The target is an acyl-CoA dehydrogenase family member 11 protein from Anthozoa, possibly just one domain of it. Its binding site includes a helix running from Arg78 to Val89, the following loop with Phe91, and a neighbouring region of strands and loops bearing Tyr41, Ser46 and Arg62.

Target sequence: MDTSEVRAEHKFDRIALDKYLARHLRGYPSNSNENLVVRQYRHGQSNPTFYMRKGSQEFVMRKKPPGKLLRHAHQVEREFDFTEALHKVGFPVATPLHLCQDVSVVGTEFYIMEHVQV

The starting design is a three-helix minibinder of 67 residues: MTKEEVKEKIMEALEKVAKNPGDEEAKIELREFAKELLKFAGFKIDDEEELKEKSSDLVELYVILRQ

Predicted structure:
Amino acid sequence: MDTSEVRAEHKFDRIALDKYLARHLRGYPSNSNENLVVRQYRHGQSNPTFYMRKGSQEFVMRKKPPGKLLRHAHQVEREFDFTEALHKVGFPVATPLHLCQDVSVVGTEFYIMEHVQV
Amino acid sequence: MTKEEVKEKIMEALEKVAKNPGDEEAKIELREFAKELLKFAGFKIDDEEELKEKSSDLVELYVILRQ
């Protein structure tokens, strides 16, 4: 994978995210024995995209930078719906798993998809 | 064209754009076939700017998937 440490301008509260995912993402480990690992993909420059792992569970988070205006207020939901539509017709995209519109978790809306290895 | 043929054309265009982001012909093909595939899914694109945006999103997701 072509990933790096999370860029300084894209850092977010990993503890808040871990707690949120434990409550809302099916299959996410809720125990405190394992840490949420977060890496940032080098590709996806317009939309910050993160590889994540907790225990044996791997997934991808995609969000928008703060400060996108007007039309972009619905962009994360729209992208989630777009990805879901493609998945339904059998296009090989990662399976969309969860949409979060609560900006208090990581500072923006985000969605979660399965991590797919080729 | 069938759904499967449209998907195949999209994959070909995605590979071209991923290899050469300046390939304007491949970008046009990608947008045309992505629009057609989305009709099969019942996903309505609002305008040409959204189509360009979603096609760009698709390239980004494709690059990530191929890693």

Every structure and binding outcome here comes from computation, not from experiment. Each variant makes two swaps in the binder and is compared with the running best, initially the starting design.

The first variant combines F43S and V63A. Binder Phe43 lies in a loop against the target's Arg78, Asp81, Phe82 and Ala85, while Val63 touches target His43. Computed binding goes down sharply. No reliable complex emerges, so new contacts cannot be read, though losing a broadly packed aromatic ring is a plausible cause.

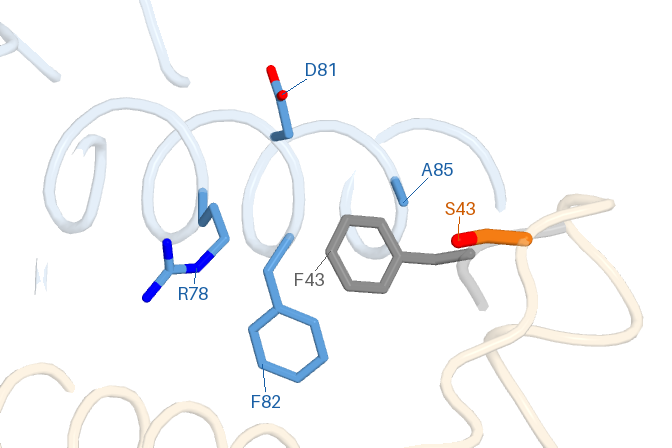
F43S beside target Arg78, Asp81, Phe82 and Ala85, with the old side chain gray, the new one orange and target residues blue. In every panel, a dashed line is a polar contact in that particular model; a bond that most other predictions lack is treated as absent in the text.

Next come F40L and E50A. Phe40, in the binder's second helix, grazes target Val89, and Glu50, in the third, packs against target Arg78 and forms a salt bridge with it. The predicted effect is strongly negative, again with no trustworthy placement of the binder. Alanine cannot pair with arginine, which may be the larger loss.

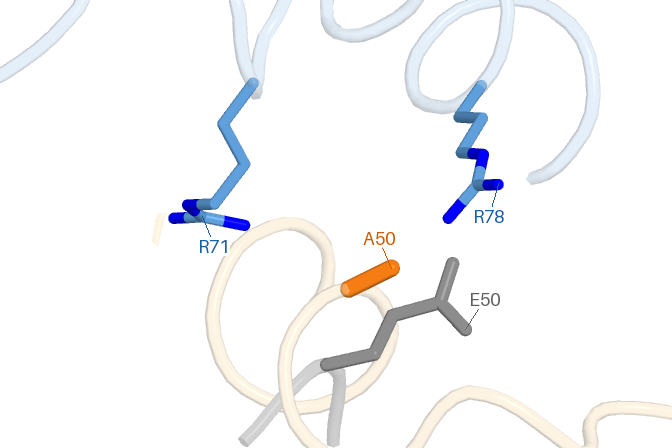
E50A with target Arg71 and Arg78.

K7M and L61E follow. Lys7, in the binder's first helix, hydrogen-bonds to the backbone of target Val89 and Gly90 and rests on Phe91; binder Leu61 packs against target Arg62 and Met113. The pair is predicted to diminish binding. Met7 keeps only the Phe91 contact. Glu61 bridges to Arg62, but binder Asp57 and Glu60 lose their own bridges, suggesting that a third acid competes for the same arginine.

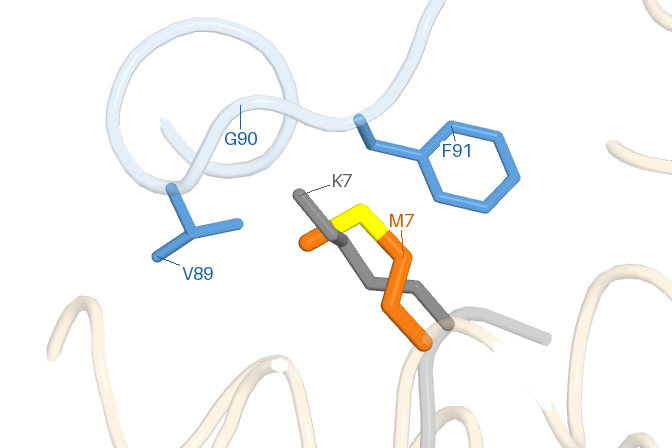
K7M with target Val89, Gly90 and Phe91.

In another variant, K3L replaces a lysine resting on target Val89, and D46K replaces a loop aspartate with no steady partner. Computed binding goes up. Leu3 only brushes Val89, and Lys46 sits near the like charge of target Arg78, so the contacts do not explain the gain. Both swaps enter the running best.

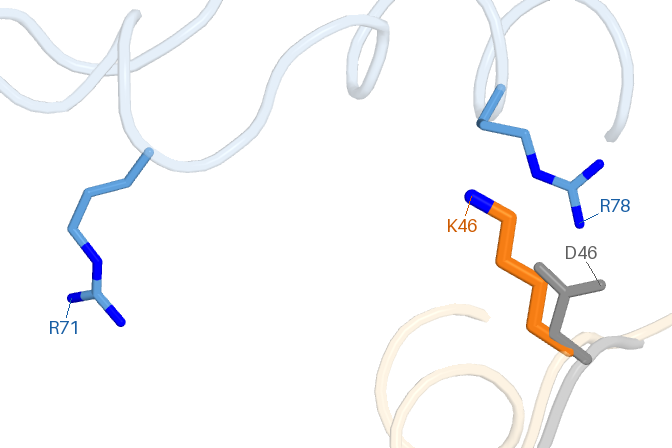
D46K with target Arg71 and Arg78.

L38Y is then tried with I64V. Binder Leu38 touches target Phe82, and Ile64, late in the third helix, lies on target Tyr41 and Thr49. These swaps are expected to hurt. Tyr38 adds a contact with target Leu86, while Val64 trades Thr49 for target Val60. The shorter valine may fill this strand surface less well.

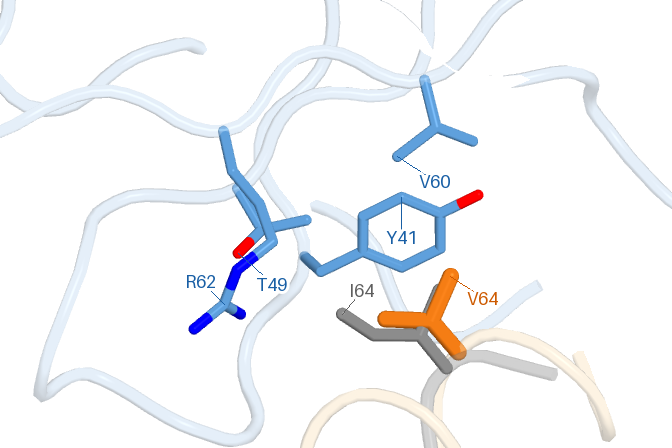
I64V with target Tyr41, Thr49, Val60 and Arg62.

The next pairing is L37A and I64T. Binder Leu37 packs on target Leu86 and Phe91, and Ile64 on target Tyr41 and Thr49. The predicted effect is negative. Ala37 retains only Phe91 and Thr64 only Tyr41, while three other binder residues leave Phe91. As with valine, a smaller residue at 64 misses Thr49, making that swap a reasonable suspect.

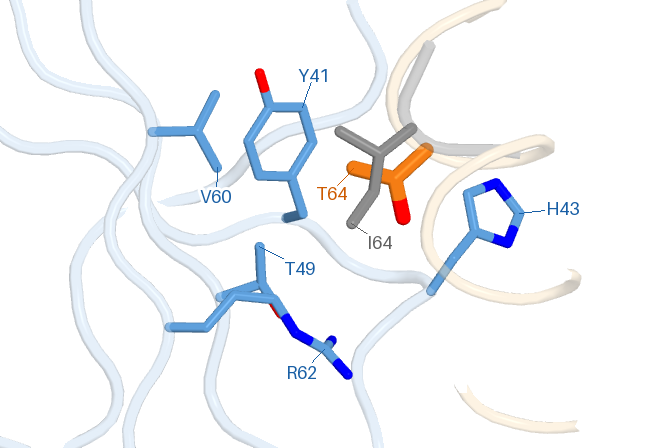
I64T with target Tyr41, His43, Thr49, Val60 and Arg62.

F43Y adds a hydroxyl to the ring lying on the target helix, and E60V replaces a glutamate that hydrogen-bonds to target Ser46 and bridges to target Arg62. Computed binding goes down steeply. Tyr43 preserves the packing and adds hydrogen bonds to target Arg78, whereas Val60 hardly reaches Arg62. The lost polar anchor seems the likelier cause, though the tyrosine is not tested alone.

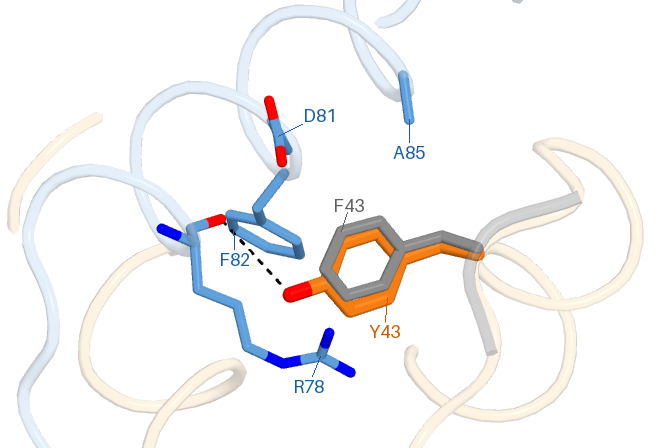
F43Y with target Arg78, Asp81, Phe82 and Ala85.

L14Y and I45A change a first-helix leucine on target Phe91 and a loop isoleucine at the edge of target Arg78. Together they are predicted to diminish binding. Ala45 still skims Arg78, but Tyr14 finds no steady partner, and binder Met11 leaves target Phe91 and Pro92. The larger ring may unsettle packing around this loop.

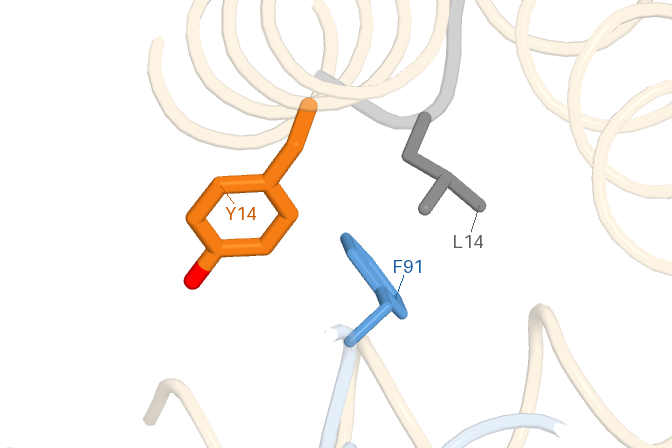
L14Y with target Phe91.

Two second-helix swaps come next: L37T, where leucine meets target Leu86 and Phe91, and A41G, where alanine meets target Ala85 and Val89. The predicted effect is negative and large. Thr37 holds only Phe91, and Gly41 makes just glancing contacts. Glycine removes a snug methyl group and tends to destabilize helices, either of which could matter.

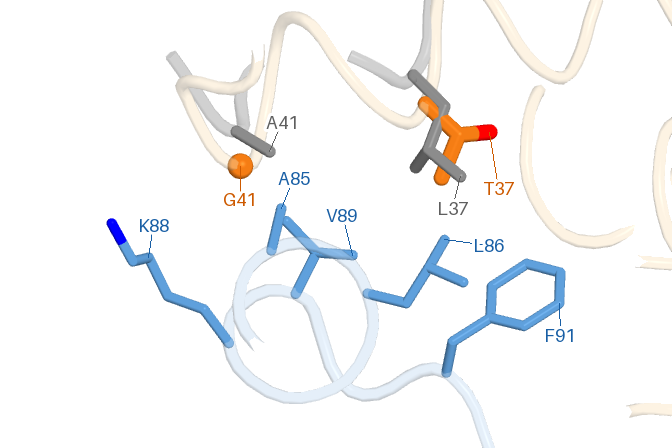
L37T and A41G with target Ala85, Leu86, Lys88, Val89 and Phe91.

E60K reverses the charge facing target Ser46 and Arg62, and R66A shortens a residue that just reaches target Val118. This variant is expected to hurt considerably. Lys60 loses the salt bridge and only brushes Ser46, while Ala66 has no lasting contact. Together with the valine result, this suggests that position 60 needs its acid.

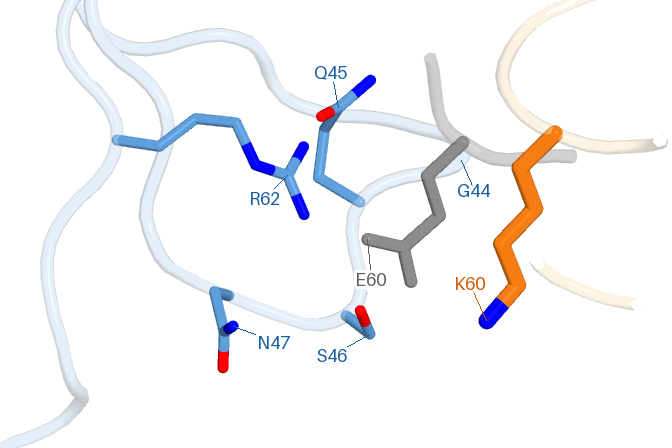
E60K with target Gly44, Gln45, Ser46, Asn47 and Arg62.

I10F is paired with Q67R. Binder Ile10 rests on target Phe91; the terminal Gln67 hydrogen-bonds to the backbone of target Asp2 and touches target Tyr41. Computed binding goes down. Phe10 stays on Phe91, but binder Lys7 loses its hold on that loop, and Arg67 merely grazes target Gln117. Lost hydrogen bonds at both ends may be responsible.

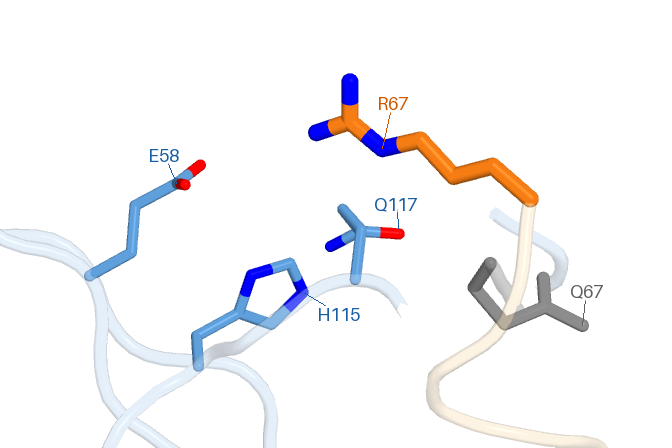
Q67R with target Glu58, His115 and Gln117, the old binder overlaid on the new pose.

L38P and L61M replace leucines that contact target Phe82 and Met113, respectively. The swaps are predicted to diminish binding. Met61 shifts to target Phe82, Thr83 and Val93, Pro38 has no steady contact, and binder Phe43 slips off target Arg78 and Asp81. Proline may distort the second helix and displace the loop after it.

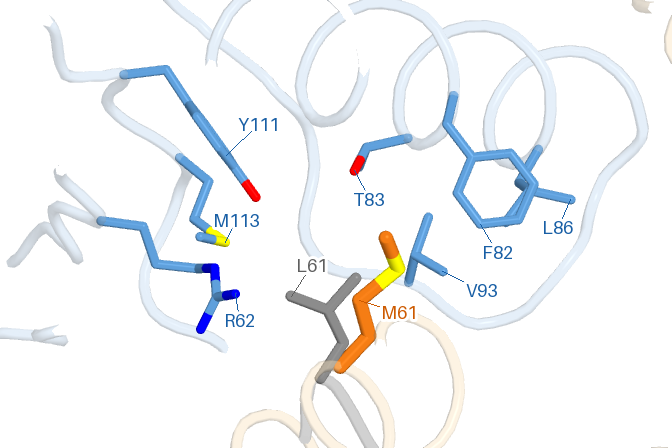
L61M with target Arg62, Phe82, Thr83, Leu86, Val93, Tyr111 and Met113.

E50I and E53Q neutralize two third-helix glutamates, the first bridging to target Arg78 and the second only brushing target Gln75. The predicted effect is severely negative. No dependable complex is obtained, just as when alanine stood at 50, which points to that salt bridge as an anchor.

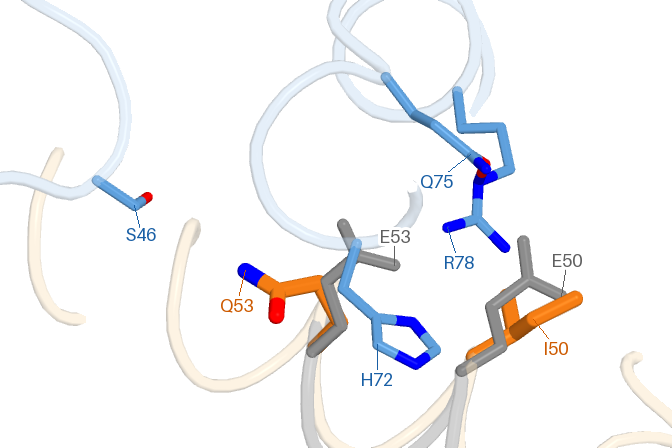
E50I and E53Q with target Ser46, His72, Gln75 and Arg78.

L37A returns, now with L38A. The first leucine packs on target Leu86 and Phe91, the second on target Phe82. This combination is predicted to boost binding. Ala37 keeps Phe91 and Ala38 skims Phe82 and Leu86, while binder Leu3 and Val6 take over from Met11 and Leu14 on Phe91. Less bulk may let the helices settle differently. Both alanines join the running best, and the earlier loss with L37A now looks more attributable to I64T.

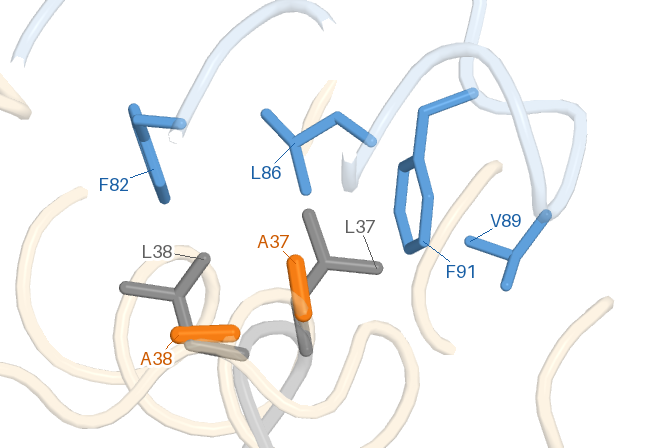
L37A and L38A with target Phe82, Leu86, Val89 and Phe91.

I45Q and R66S alter two marginal contacts: binder Ile45 with target Arg78, and Arg66 with target Gln117 and Val118. Computed binding goes down by a wide margin. Ser66 packs on Val118, Gln45 has no steady partner, and binder Asp57 loses its bridge to target Arg62. The local contacts explain little, though Ile45 might support the binder's own loop.

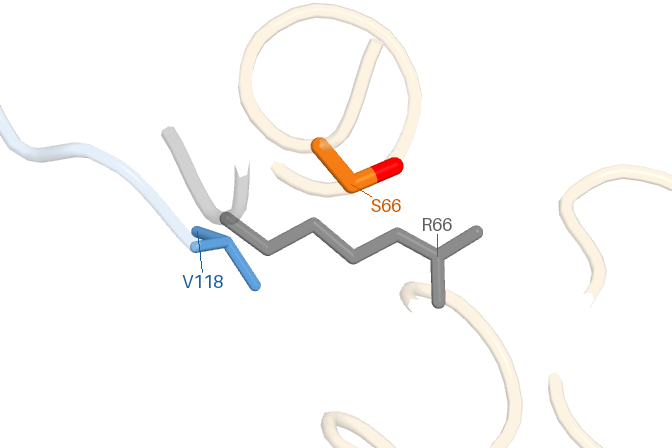
R66S with target Val118.

V6A trims a residue on target Phe91, and Y62F removes the hydroxyl from a tyrosine that grazes target Val118. Predicted binding is essentially unchanged. Ala6 still reaches Phe91, binder Phe40 joins it there, and Phe62 has no steady contact. Both changes appear tolerated, but neither is carried forward.

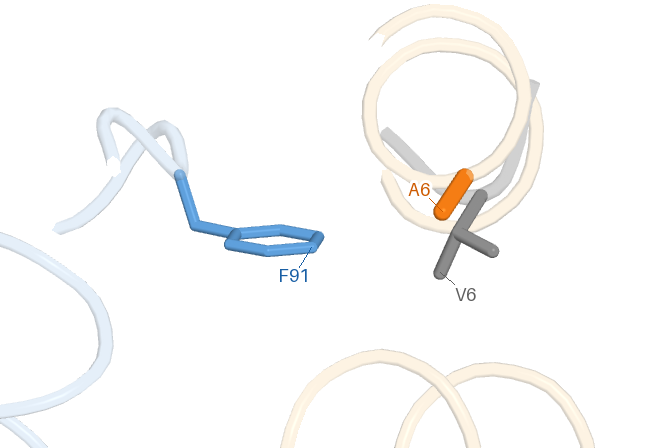
V6A with target Phe91.

Y62F, at the fringe of target Val118, is next combined with Q67M, which replaces the glutamine bonded to the backbone of target Asp2. The pair is expected to hurt badly. Phe62 now packs on target Pro92 and Val93, while Met67 only brushes target Met1. Since Y62F was tolerated alongside V6A, the lost terminal hydrogen bond is the likelier cause.

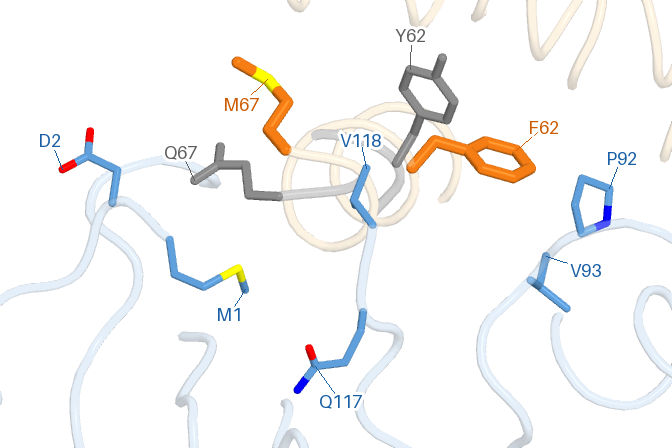
Q67M and Y62F with target Met1, Asp2, Pro92, Val93, Gln117 and Val118.

F43P and I64T replace the ring on target Arg78, Asp81 and Phe82 and the isoleucine on target Tyr41 and Thr49. The predicted effect is strongly negative. Pro43 makes no steady contact, and binder Lys44 loses its backbone hydrogen bond to Arg78. Thr64 touches target Tyr41, His43 and Gln45 but again misses Thr49. Two packing sites probably suffer together.

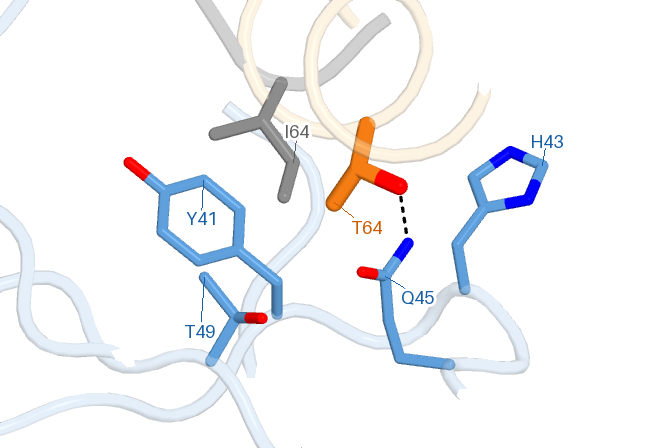
I64T with target Tyr41, His43, Gln45 and Thr49.

K44Y changes the loop residue whose backbone bonds to target Arg78, and R66H changes the arginine at the edge of target Gln117 and Val118. Computed binding goes up. Tyr44 keeps the backbone bond, His66 packs on Val118, and binder Gln67 regains target Tyr41. Less positive charge near Arg78 may help; the Val118 contact is a doubtful explanation by itself, since Ser66 made it too. Both swaps are kept.

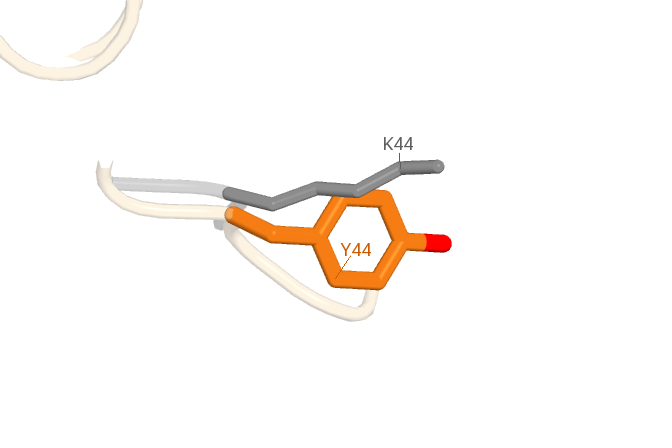
K44Y, with no target residue close enough to be drawn.

The best design overall carries K3L, L37A, L38A, K44Y, D46K and R66H. It has a confidently modelled interface and is predicted to bind far better than the start.

Its sequence: MTLEEVKEKIMEALEKVAKNPGDEEAKIELREFAKEAAKFAGFYIKDEEELKEKSSDLVELYVILHQ

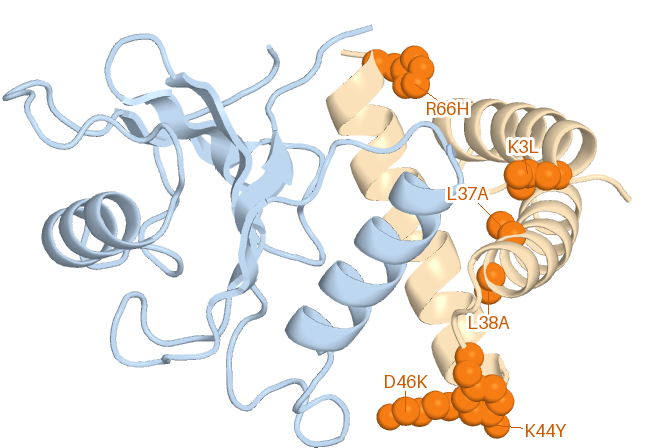
The final complex, with the target pale blue, the binder pale orange and side chains that differ from the start as orange spheres.

Because swaps came in pairs, what this target wants at any one position remains an inference. The predictions favor acids at binder positions 50 and 60, facing target Arg78 and Arg62, with Asp57 sharing the latter. They favor phenylalanine at 43 and alanine at 41 against the target helix, leucine at 61 on target Met113, and isoleucine at 64 spanning target Tyr41 and Thr49. Lys7 and Gln67 supply hydrogen bonds to the target backbone at either end, and Ile45 is worth retaining despite its slight contact.

Around target Phe91, the predictions favor modest nonpolar side chains, with alanines together at binder positions 37 and 38. They argue against larger rings at 10 and 14, proline at 38 or 43, glycine at 41, a smaller residue at 64, an extra acid at 61 and, above all, removing the acids at 50 and 60.